Researcher: The target is an ABM domain-containing protein from Agaricales: MGGFEDVPAQTKSGRVITVATLKINPGKEAYFEELITTTKNHALSDKEPGTFTYRTTRVLDKNGKPTGEYIIFEEYAGKAGFQEHAAQPPLQAIMAEKDVIASINLEFADEF

The starting antibody Fv, numbered sequentially along its heavy chain (HC) and light chain (LC), is: VH: EVQLQESGPGLVKPSETLSLTCTVSGDSSSANHRNWIRQPPGRALEWMGYILHSGSTYYSLSLRSRITISRDTSKNQYSLRLSSVTAADTAMYYCALLVVTIRAMDYWGQGTTVTVSS VL: DIVLTQSPSSLSASVGDRVTITCRASESSSEFFVPIHHWFQQKPGKAPKLLIYLTDRLESGVPSRFSGSGSGTDFTLTISSLQPEDFATYYCQQVYGNLVTFGQGTKLEIK

Here is the predicted structure of the unmutated complex.
Amino acid sequence: MGGFEDVPAQTKSGRVITVATLKINPGKEAYFEELITTTKNHALSDKEPGTFTYRTTRVLDKNGKPTGEYIIFEEYAGKAGFQEHAAQPPLQAIMAEKDVIASINLEFADEF
Amino acid sequence: EVQLQESGPGLVKPSETLSLTCTVSGDSSSANHRNWIRQPPGRALEWMGYILHSGSTYYSLSLRSRITISRDTSKNQYSLRLSSVTAADTAMYYCALLVVTIRAMDYWGQGTTVTVSS
Amino acid sequence: DIVLTQSPSSLSASVGDRVTITCRASESSSEFFVPIHHWFQQKPGKAPKLLIYLTDRLESGVPSRFSGSGSGTDFTLTISSLQPEDFATYYCQQVYGNLVTFGQGTKLEIK
Repeated sequence: MGGFEDVPAQTKSGRVITVATLKINPGKEAYFEELITTTKNHALSDKEPGTFTYRTTRVLDKNGKPTGEYIIFEEYAGKAGFQEHAAQPPLQAIMAEKDVIASINLEFADEF
Repeated sequence: EVQLQESGPGLVKPSETLSLTCTVSGDSSSANHRNWIRQPPGRALEWMGYILHSGSTYYSLSLRSRITISRDTSKNQYSLRLSSVTAADTAMYYCALLVVTIRAMDYWGQGTTVTVSS
Repeated sequence: DIVLTQSPSSLSASVGDRVTITCRASESSSEFFVPIHHWFQQKPGKAPKLLIYLTDRLESGVPSRFSGSGSGTDFTLTISSLQPEDFATYYCQQVYGNLVTFGQGTKLEIK
């Protein structure tokens, strides 16, 4: 499991790109989509000036049907922007849910 | 407008179960956490626990062995049961919503007094 | 378990005074969770009312004489010029993951 402490201190672009892959427990997808949409709207508001990108996506199978997995594409003003986002109430509420998210993987990337 | 109202018996005998219901009305997010808080006379507020939209419950350590919070989504209600009550459970009981966008209890019921007495 | 200790437990003050109430949280750490702090006002016979959320943000309808500040484990509520309607009990609160904790309260009385 990728941890929040693994966020890079520096990147060549000056921004931190985060790709979060989430598997949601069966039957909890609609509730998760409500929670992550609240998080997205907050992240893209003037309350999070260090968040530049927050795109919520459903993973599709070969037939174009949702799998119950999600990828969230995120972009922040460096490590500080990521840490400020992680501390915000909507995300804290998602992380407090024990029976919604089955697994989370975080990848950190630098745009070239 | 979001409104909460506590209801239930105001008098409970020792060793029995305290049972209260909170009716939630108005436009509220399904994600807001549904809490119970109590306050013994002249004492501090004590958080008891909450229930999530998912049905998951979280309780204070001191009450965990005696408390059950449940919800009835068809009636916009959630309930508190506290077993094996004593005089120490005499208090004002509040229901409250913790609003997830700020993680703060912005909406409270007016409270209902429960007295534990023979 | 999280412990919130308010100081003072009670206070007598006059209209026009500047009042400061402090809240100290026990230290905690988590991979994911960050402690979130709020202040509530409670008048006799009434439910608590949210005053300050997220450490320093005024709730709608709260007079600007109220302010909050803090970092780490130390948080303060300040009333810049006390008014007669401000005599009440004040509670700090922490939300940390799935846990909610209230401080023991500070009773503010008229002198």

Where does it sit?

Modeller: Mainly against the target's helices around Y31 and E34 and from P89 to A96, plus the loop from E97 to D99. Binder residues always carry HC or LC; the rest are the target's. Every structure and outcome here is computed, and none is measured.

Researcher: What do HC V100M, HC T101V and LC V34N do together?

Modeller: This mutant comes out far behind the start in the prediction. Originally HC V100 rests on A93, HC T101 grazes T38 and H42, and LC V34 lies against A87 and Q92. The mutant has no reliable placement, so contacts cannot show which substitution is responsible.

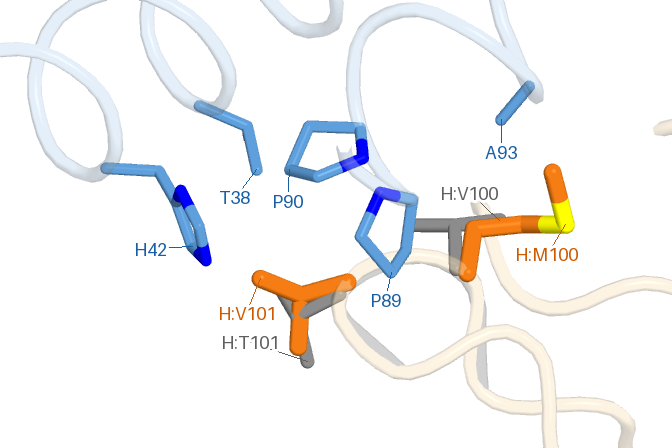
HC V100M and HC T101V are overlaid on the earlier pose near T38, H42, P89, P90 and A93, with old side chains gray, new ones orange and target residues blue. These views use one predicted model apiece and draw its polar contacts as dashes; a bond that most other predictions lack is treated as absent in the text.

Researcher: And LC V34I alone?

Modeller: It is predicted to be damaging, so the start remains the incumbent, our best so far. Isoleucine keeps valine's packing on A87 and Q92 and its backbone hydrogen bond to Q92, but LC N98 stops packing against A96. The extra carbon may shift the fit.

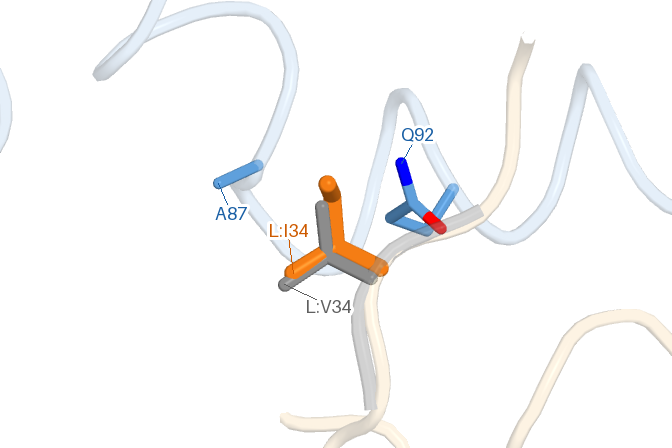
LC V34I is shown beside target A87 and Q92.

Researcher: What about HC S30R, HC S54Q and LC F32R?

Modeller: The prediction puts them far behind. In the incumbent, HC S30 hydrogen-bonds to E34, HC S54 only brushes the target, and LC F32 nestles against M1, F4 and M95. No dependable pose emerges, though a charge may suit that nonpolar patch poorly.

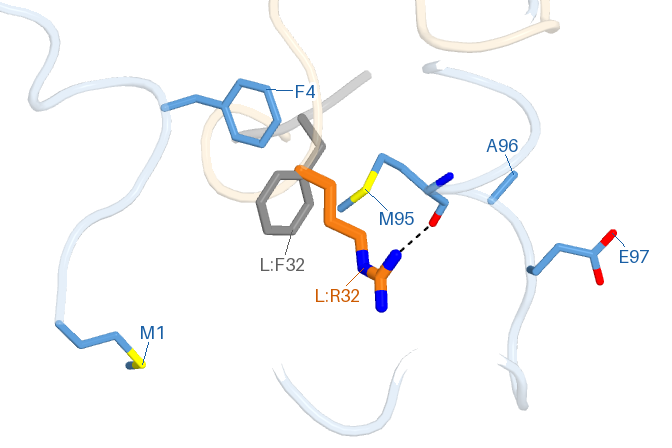
LC F32R appears with target M1, F4, M95, A96 and E97.

Researcher: How does HC V100N with LC I36F fare?

Modeller: It comes out ahead in the prediction and becomes the incumbent. HC N100 still meets A93, and LC F36 covers P89 and Q92 as isoleucine does, while HC R103 lets go of Q92. Aromatic rings often stack well on proline, a plausible explanation, but neither substitution is tested alone.

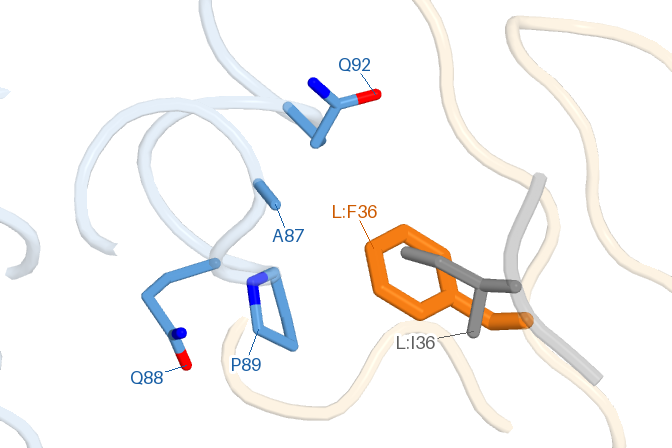
LC I36F is drawn with target A87, Q88, P89 and Q92.

Researcher: Suppose we add HC A31L, LC L54F and LC G97R.

Modeller: That is predicted to be severely damaging. HC L31 presses on Y31, E34, L35 and T38, where alanine hardly reaches. LC F54 retains P89, and LC R97, like glycine, only skims A96. However, HC S30 loses its backbone hydrogen bond to E34, and LC F33 leaves A96. Perhaps the added bulk displaces useful neighbours.

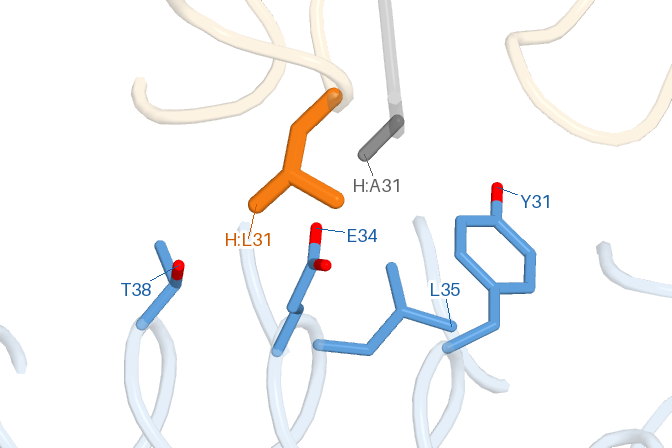
HC A31L is shown among target Y31, E34, L35 and T38.

Researcher: And HC S30G, LC F33L and LC N98L?

Modeller: They fall far behind in the prediction. HC G30 gives up serine's hydrogen bonds to E34. LC L33 only grazes Q92 and M95, whereas phenylalanine lies firmly on M95 and A96. LC L98 still touches A96 but lacks the amide that bonds to its backbone. Any of these losses could matter.

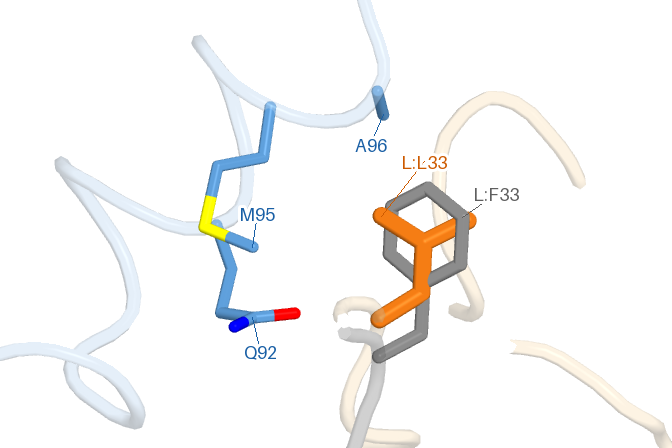
LC F33L appears beside target Q92, M95 and A96.

Researcher: What happens with HC S30R, HC Y58V and LC F36Y?

Modeller: Heavy damage is predicted. These positions supply the incumbent's hydrogen bonds to E34, its contact with K98, and its ring over P89 and Q92, respectively. The mutant's pose is too uncertain to reveal the cause.

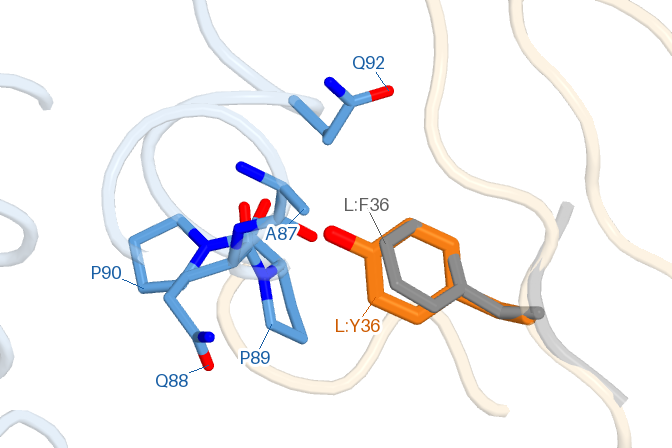
LC F36Y is overlaid on the earlier pose by target A87, Q88, P89, P90 and Q92.

Researcher: How about HC S30Y with LC F33S?

Modeller: That pair comes out far behind in the prediction, without a trustworthy pose. Tyrosine may be too large where serine bonds to E34, and LC S33 probably cannot cover M95 and A96 as the ring does.

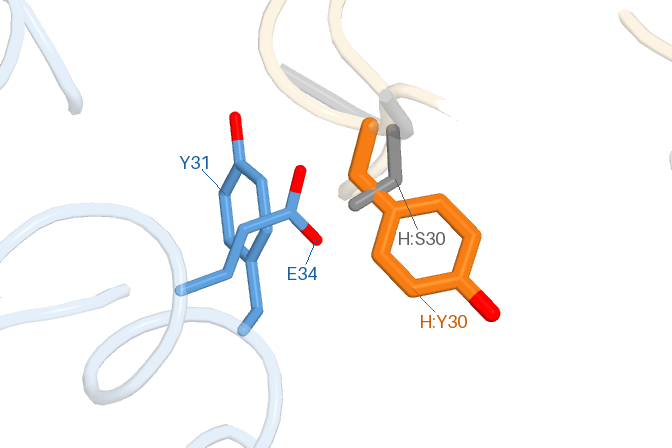
HC S30Y is superimposed on the earlier pose near target Y31 and E34.

Researcher: What does HC L52F do?

Modeller: It is predicted to be advantageous and is carried forward. In the second HC binding loop, leucine packs only against E97, while phenylalanine spans A96, E97 and K98. This substitution stands alone, so it earns the credit, probably because its broad face covers more of the helix end and adjoining loop.

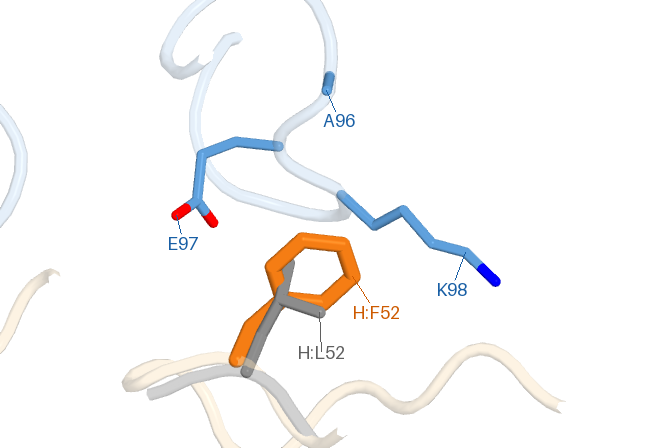
HC L52F is drawn against target A96, E97 and K98.

Researcher: And HC A31V, LC R57E and LC G97E?

Modeller: The prediction places this mutant ahead, making it the incumbent. HC V31 turns alanine's glancing contact into packing on E34 and L35. LC E97 rests on A96 and forms a salt bridge with K98, which glycine cannot offer. LC position 57 has no stable contact either way. Elsewhere HC S54 gains Y31 and HC N100 gains P90, while HC S29 loses a hydrogen bond to E34 and HC F52 releases K98. Snugger packing and charge pairing may both help, but their shares are unresolved.

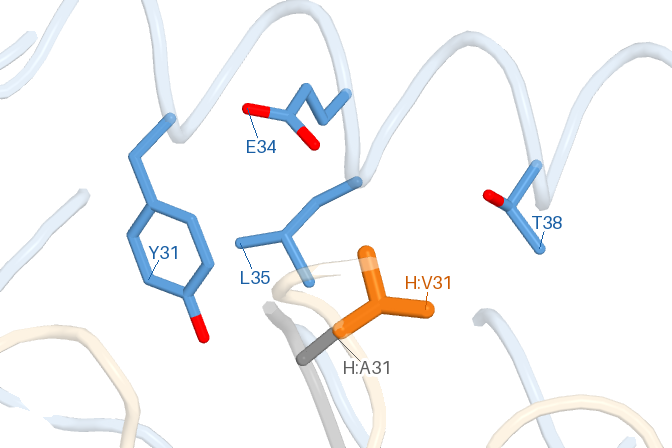
HC A31V is shown with target Y31, E34, L35 and T38.

Researcher: What of HC N100S and HC T101E?

Modeller: They are predicted to be damaging. In the third HC binding loop, serine makes only faint contacts where asparagine leans on P90, and glutamate trades threonine's contact with H42 for T38. The loop may simply fit less closely.

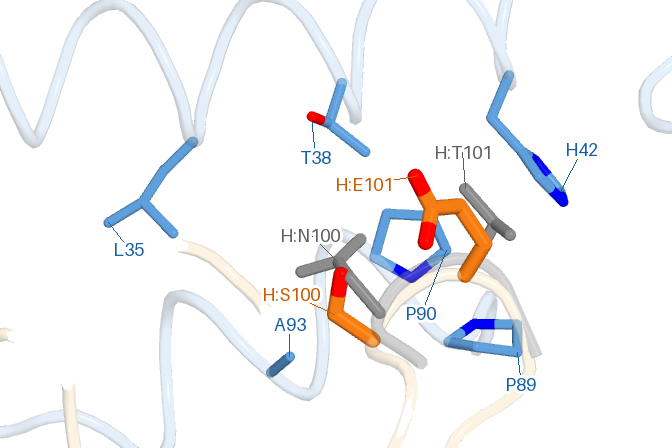
HC N100S and HC T101E appear with target L35, T38, H42, P89, P90 and A93.

Researcher: How do HC V31N and HC R103M compare?

Modeller: They come out behind in the prediction. HC N31 keeps E34 and L35 and adds a hydrogen bond to T38; HC M103 keeps P89 and A93 and adds Q92. HC Y58 gains K98, and HC N100 moves from P90 to A93. Yet LC E97 loses both its A96 packing and its K98 salt bridge, which may outweigh the gains.

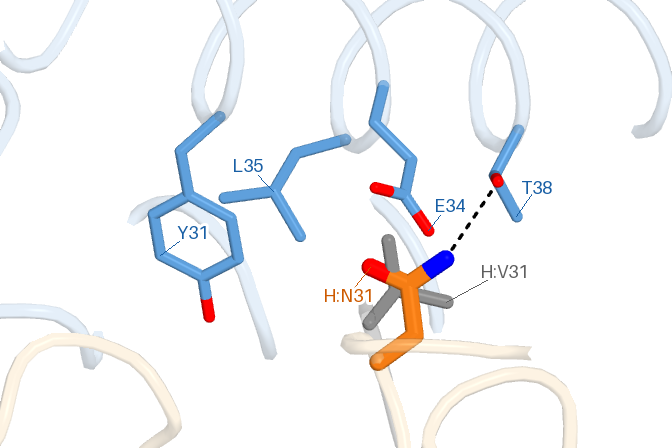
HC V31N is pictured near target Y31, E34, L35 and T38.

Researcher: And HC S28D with LC F32K?

Modeller: This pair is predicted to be damaging. HC D28 loses serine's slight contact with E34, possibly through charge repulsion. LC K32 preserves the backbone bond to Q92 and packing on M95, but not the ring's contacts with F4 and L91. LC E97 also slips off A96. Lysine seems an incomplete replacement for an aromatic surface.

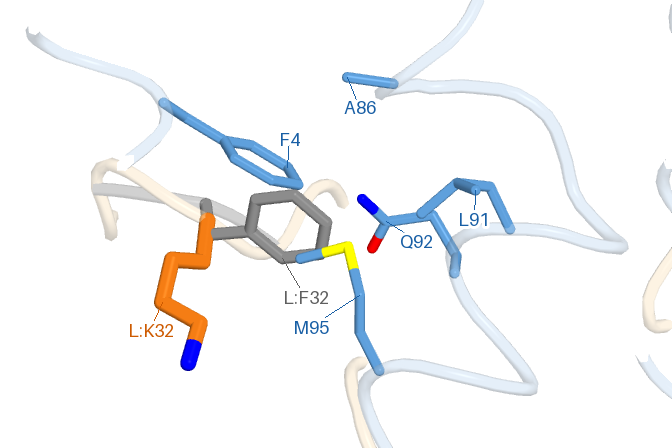
LC F32K is shown with target F4, A86, L91, Q92 and M95.

Researcher: What about HC F52Y, LC F32M and LC L54A?

Modeller: In the prediction they land far behind. HC Y52 still meets E97. LC M32 retains M95 and the backbone bond to Q92 but exchanges F4 and L91 for M1, and LC A54 no longer reaches P89. Reduced nonpolar coverage is a likely cause, though the tyrosine cannot be cleared.

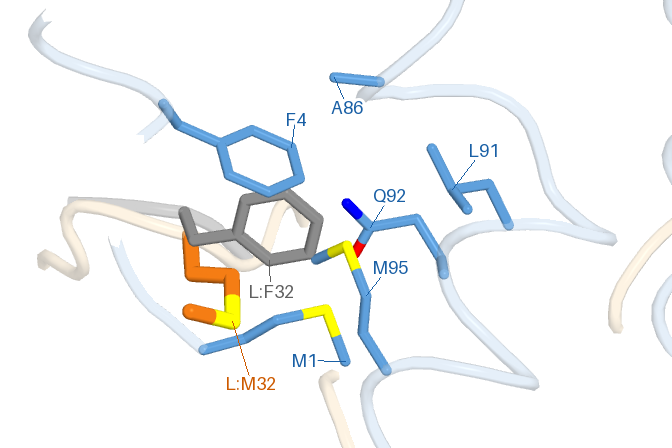
LC F32M appears among target M1, F4, A86, L91, Q92 and M95.

Researcher: Which design is best overall?

Modeller: The one carrying HC A31V, HC L52F, HC V100N, LC I36F, LC R57E and LC G97E, which comes out far ahead of the start in the prediction: VH: EVQLQESGPGLVKPSETLSLTCTVSGDSSSVNHRNWIRQPPGRALEWMGYIFHSGSTYYSLSLRSRITISRDTSKNQYSLRLSSVTAADTAMYYCALLVNTIRAMDYWGQGTTVTVSS VL: DIVLTQSPSSLSASVGDRVTITCRASESSSEFFVPFHHWFQQKPGKAPKLLIYLTDELESGVPSRFSGSGSGTDFTLTISSLQPEDFATYYCQQVYENLVTFGQGTKLEIK

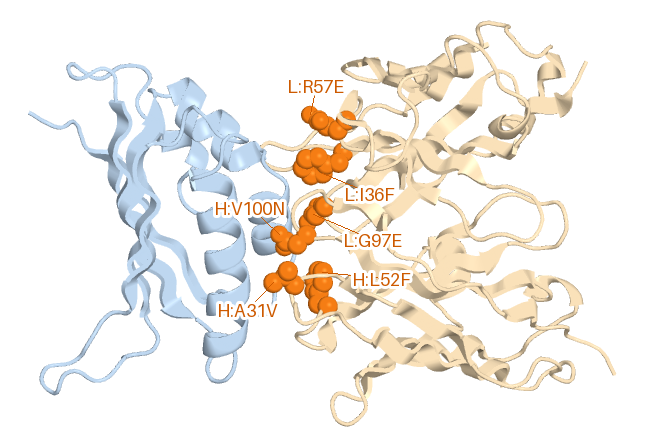
The whole final complex shows the target in pale blue, the binder in pale orange and side chains changed from the start as orange spheres.

Researcher: So what does this target want from a binder?

Modeller: The predictions favor nonpolar cover along the target's P89 to A96 helix: LC F32 against F4, L91 and M95, LC F33 on M95 and A96, and LC F36 and LC L54 on P89, with backbone hydrogen bonds from LC F32 and LC V34 to Q92. Near E34, they favor small, hydrogen-bonding HC S30 beside compact HC V31. Around the target's loop, they favor aromatic HC F52 on E97, acidic LC E97 opposite K98, and the LC N98 amide bonded to A96.

They disfavor isoleucine at LC position 34. Mutants that remove the ring from LC F32 or LC F33, or replace HC S30, also all fall behind, although each carries other substitutions too. Extra contacts need not improve predicted binding when existing ones are lost.